Mutations in a minibinder against a bacterial BFN domain-containing protein

An arginine on one helix of this BFN domain-containing protein offers a binder both a positive charge and a long aliphatic stem. Nearby lie hydrophobic side chains and polar loops. All structures and outcomes here come from computation, and nothing has been measured.

Target: MNTSVIQVTVKGVMPTVNGCAVFLGNDDKVFVIYVDHSVGNAISMAINGVKKERPLTHDLISSMLIGLEAKISRIVINDKQESTFFARIFIEMSNEVDTKIIELDARPSDSIVLSLQNNVPIYVAEQVFTTTEDMSSILERVLKQQSDEQEGK

Starting binder, 89 residues: DEDEDDEDDLELERLLRRELYMAILELAIYYMDELRDLARNGEITEEERKRRVDIIENKFDQAMDGEDAEEIEEFKDALQERFDDLLDR

That arginine is target R141, which initially meets binder helix 2, while helix 1 spans much of the remaining site. Mutations always refer to the binder, and each variant is made from and compared with the current lead, at first the starting design.

(1) E26->L sharply decreases predicted affinity. In helix 1, the glutamate hydrogen-bonds to the backbone of target V17 and N18, and to the N18 and Y34 side chains. Leucine cannot form these bonds, which probably explains why the variant cannot be placed reliably on the target.

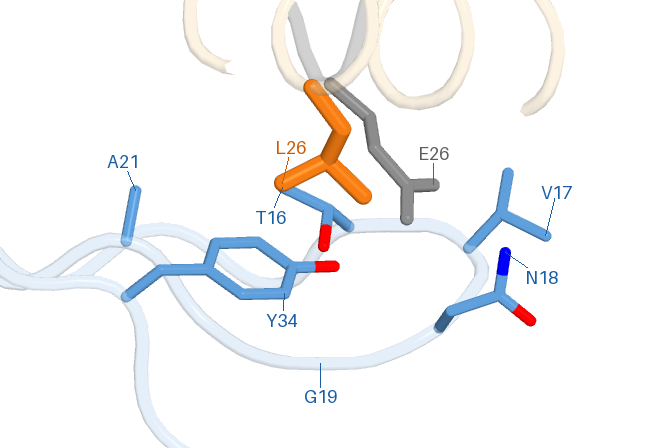
E26->L, overlaid on the earlier pose near target V17, N18 and Y34, with the old side chain gray, the new one orange and target residues blue. These views use one predicted model apiece and draw its polar contacts as dashes; the discussion ignores those that don't recur across predictions.

(2) M22->Q increases predicted affinity and becomes the current lead. Both side chains rest against target P15 and T16 from helix 1, while binder D33 loses its bonds to target K80 and S83. Glutamine may suit a partly exposed loop edge, but the contacts do not explain the gain.

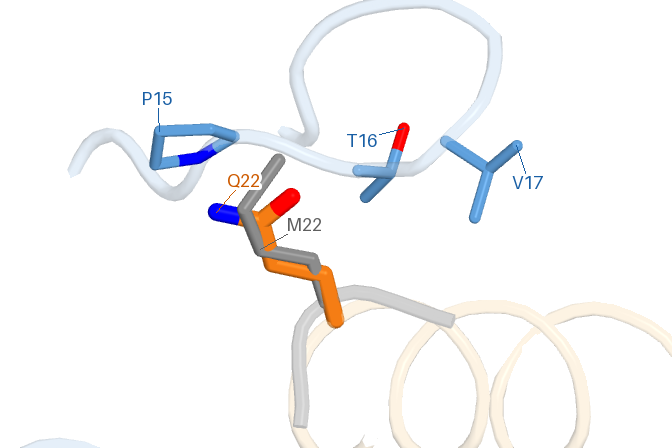
M22->Q beside target P15, T16 and V17.

(3) L25->Q with F60->R scores far below the current lead. L25 in helix 1 covers target M14, T16 and V142, and F60 in helix 2 lies against target I138, R141 and V142. The variant has no dependable pose. Both mutations put polar groups on a largely hydrophobic patch, and the new arginine may also repel R141, but their effects cannot be separated.

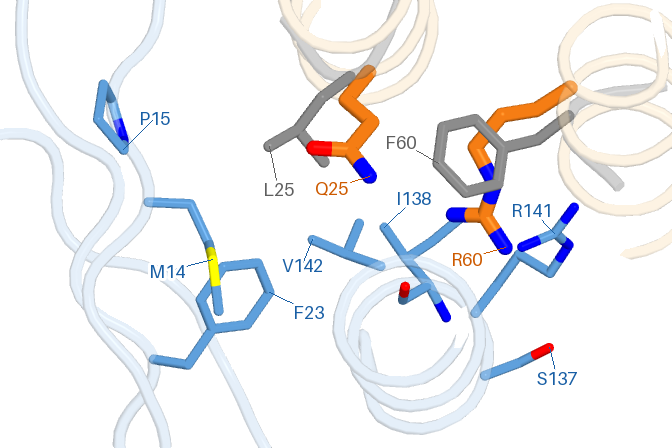
L25->Q and F60->R, overlaid on the earlier pose near target M14, I138, R141 and V142.

(4) M32->V is predicted to be harmful. From helix 1, methionine reaches target E133, M135 and I138, whereas valine keeps E133 and M135 but loses I138. The shorter side chain probably underfills this spot, despite the return of the salt bridge from binder D33 to target K80.

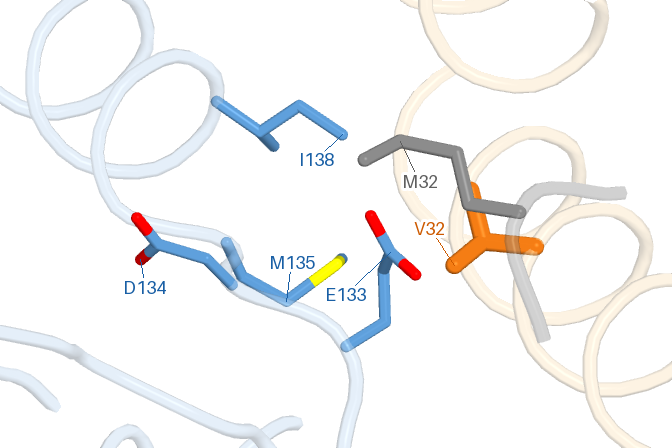
M32->V beside target E133, M135 and I138.

(5) R36->K with V53->S scores above the current lead and replaces it. In helix 1, the arginine touches target T131 and forms a salt bridge with E133; lysine instead lies along T131, T132 and E133. In helix 2, valine only grazes target E133, while serine hydrogen-bonds to it. Binder R40 also gains contact with target T131. A hydroxyl plausibly suits the acidic loop, though neither mutation can be credited alone.

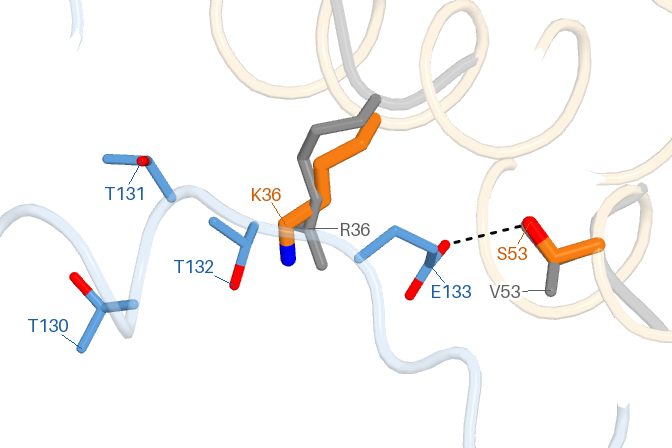
R36->K and V53->S beside target T131, T132 and E133.

(6) L25->N causes a large decrease in predicted affinity. The leucine sits against target M14 and V142, and with asparagine no reliable complex emerges. This single mutation suggests that the patch needs a nonpolar partner, consistent with variant 3.

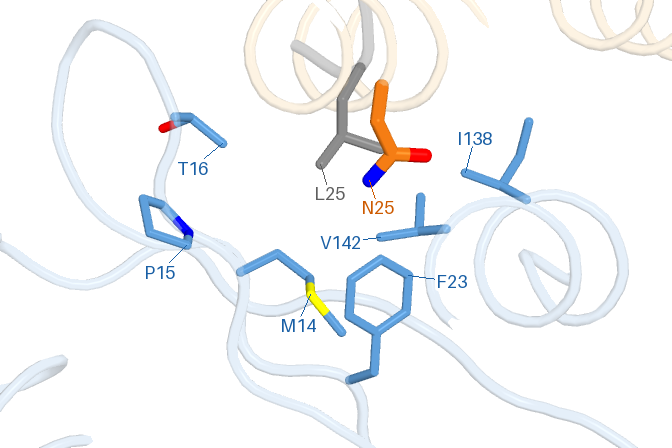
L25->N, overlaid on the earlier pose near target M14 and V142.

(7) R18->N with M64->H scores below the current lead. Binder R18 in helix 1 only brushes target E149, and asparagine makes no lasting contact. M64 in helix 2 lies against target R141 and Q145, with a backbone hydrogen bond to R141; histidine touches and hydrogen-bonds to Q145 but leaves R141. Binder E26 also shifts from the target N18 backbone toward Y34, and binder D61 touches R141. Losing the M64 contacts with R141 may matter, but neither mutation is isolated.

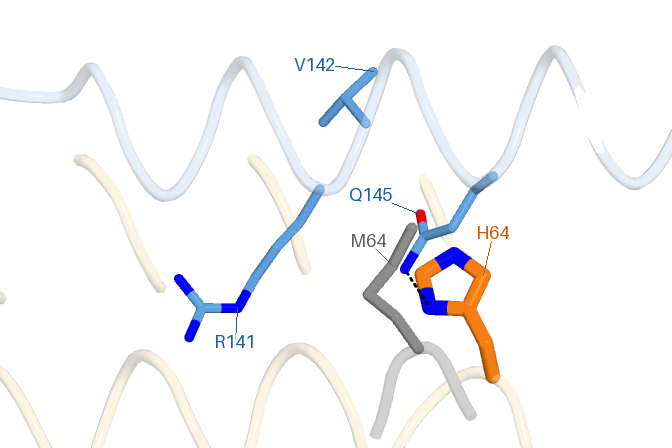
M64->H beside target R141, V142 and Q145.

(8) M32->F with D65->N is predicted to be strongly harmful. Phenylalanine retains the methionine's partners, target E133, M135 and I138, while asparagine gives up the salt bridge from helix 2 to target R141. Binder I29 and R40 lose target M135 and T131, respectively, although binder E26 gains Y34 and D33 gains K80. Both the missing charge and a rigid ring that displaces its neighbours could contribute.

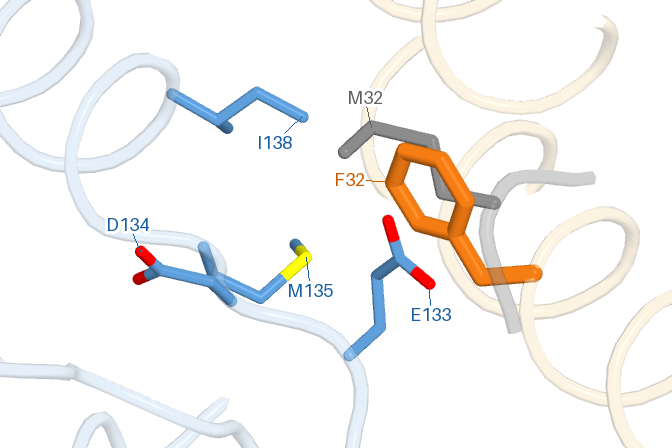
M32->F beside target E133, M135 and I138.

(9) D65->V decreases predicted affinity. The salt bridge to target R141 gives way to a glancing contact, and binder M64 loses its backbone hydrogen bond to that arginine. The aspartate appears to hold R141 in place, so its removal may account for part of the decrease in variant 8.

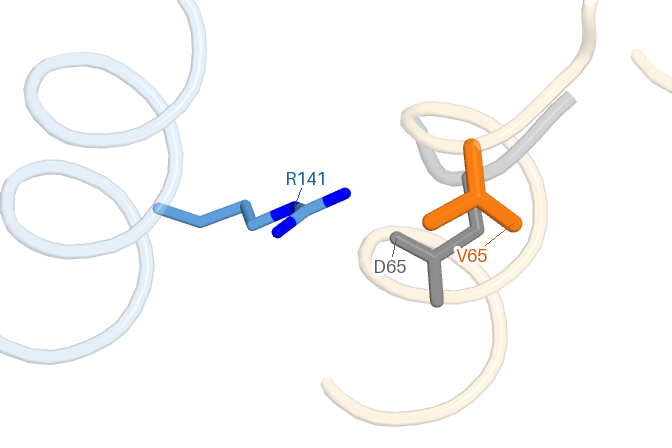
D65->V beside target R141.

(10) S53->V with D61->W scores far below the current lead. These helix 2 mutations remove the groups that hydrogen-bond to target E133 and form a salt bridge with target R141, and the binder's position becomes uncertain. Earlier leads accommodate V53, so the bulky tryptophan is the likelier cause, although it is not tested alone.

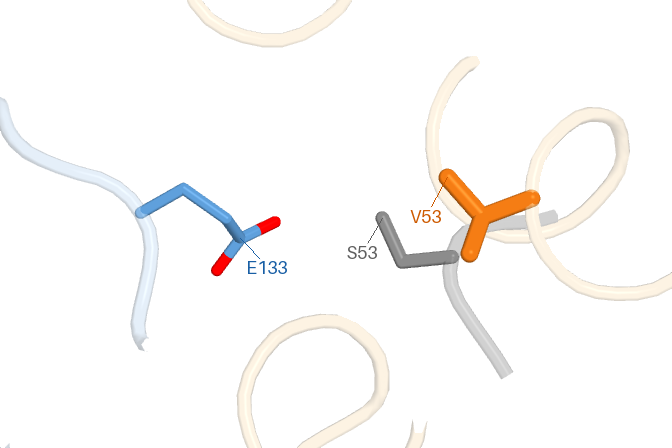
S53->V, overlaid on the earlier pose near target E133.

(11) R40->N with D61->S increases predicted affinity, and both are carried into the new lead. In helix 1, R40 touches target T131 but sits near the like-charged target K80. Asparagine keeps T131 and hydrogen-bonds to its backbone, while binder D37 gains a salt bridge with K80. Serine at 61 trades the salt bridge with target R141 for a faint contact. Relief of repulsion may outweigh that loss, though the individual contributions are unknown.

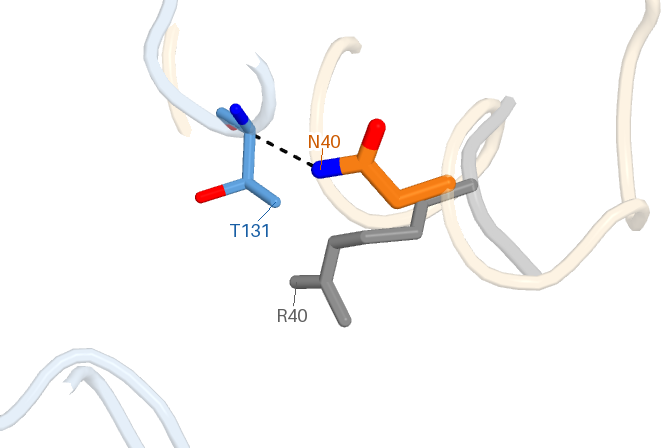
R40->N beside target T131.

(12) With M32->A and D33->Q, predicted affinity decreases steeply. M32 fills the space by target E133, M135 and I138, whereas binder D33 only skims E133 and M135. The variant has no convincing placement. Given variant 4, shortening the methionine is the more likely cause.

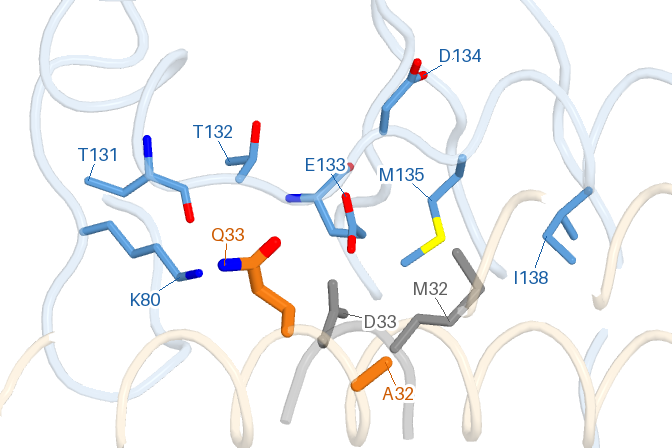
M32->A and D33->Q, overlaid on the earlier pose near target E133, M135 and I138.

(13) R14->K is predicted to be harmless, with no clear benefit, and is not kept. The arginine, early in helix 1, has marginal contact with target K153, and lysine has none that persists. Binder D37 gains a hydrogen bond to target S83. Position 14 seems peripheral.

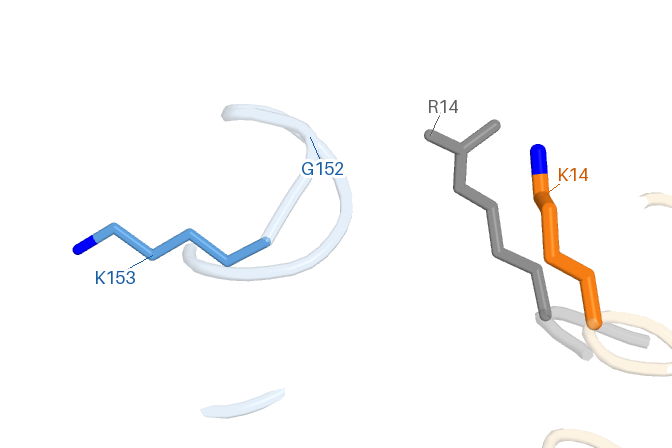
R14->K near target G152 and K153.

(14) D33->Q with I72->L scores about level with the current lead, which stays. Glutamine replaces slight contacts with target E133 and M135 by hydrogen bonds to the T131 and E133 backbone, and touches T132. Position 72 in helix 3 stays clear of the target. Binder E26 exchanges packing on target N18 for Y34, and binder K36 approaches the like-charged target K29, possibly offsetting the new bonds. This tolerance of Q33 further implicates A32 in variant 12.

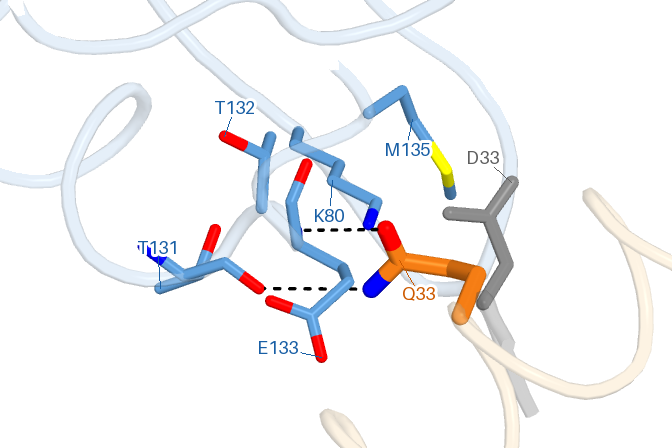
D33->Q beside target T131, T132 and E133.

(15) M32->A with E81->T greatly decreases predicted affinity. Alanine loses the contacts with target E133, M135 and I138, and the binder adopts a different pose. Position 81 in helix 3 has no stable target contact before or after, so the missing methionine is again the probable cause.

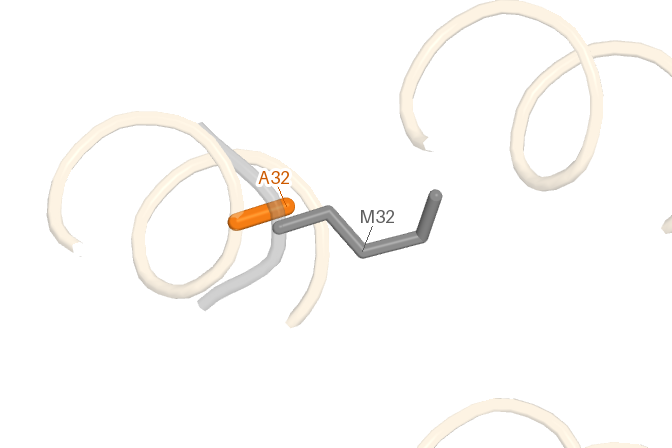
M32->A, with the old binder overlaid on the new pose and no target residue near enough to draw.

(16) D3->E with A23->E leaves predicted affinity essentially unchanged, and neither is retained. Both lie in helix 1. Position 3 remains away from the target, while glutamate at 23 turns a light touch on target V17 into fuller packing, to no evident advantage.

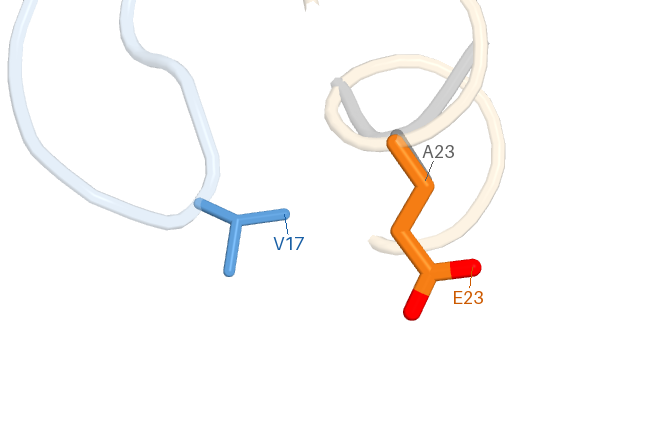
A23->E beside target V17.

The best design overall is variant 11, carrying M22->Q, R36->K, R40->N, V53->S and D61->S. It scores far above the starting design in predicted affinity, and its interface is modelled with confidence.

Final binder: DEDEDDEDDLELERLLRRELYQAILELAIYYMDELKDLANNGEITEEERKRRSDIIENKFSQAMDGEDAEEIEEFKDALQERFDDLLDR

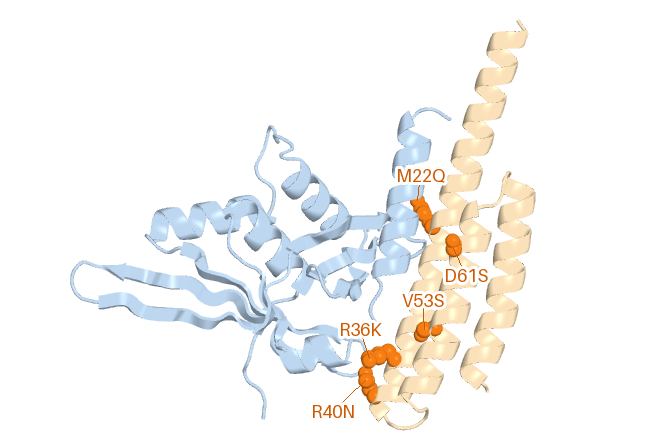
The final complex, with the target pale blue, the binder pale orange and side chains that differ from the start as orange spheres.

The predictions favor a hydrophobic centre: binder L25 against target M14 and V142, a long, flexible M32 reaching target M135 and I138, and probably an aromatic F60, which is never mutated alone. They also favor carboxylates at binder 26, for the target V17–N18 loop, and at 65, for target R141, with M64 alongside. At the margins, the preferred side chains are polar: Q22 by target P15 and T16 and, on evidence from paired mutations, K36, N40 and S53 along target T131–E133, with a small S61 near R141. The modelled results argue against polar residues at binder 25, short ones at 32 and hydrophobic replacements at 26 or 65. More tentatively, they discourage a ring at 32, bulk at 61 and positive charge near target K80.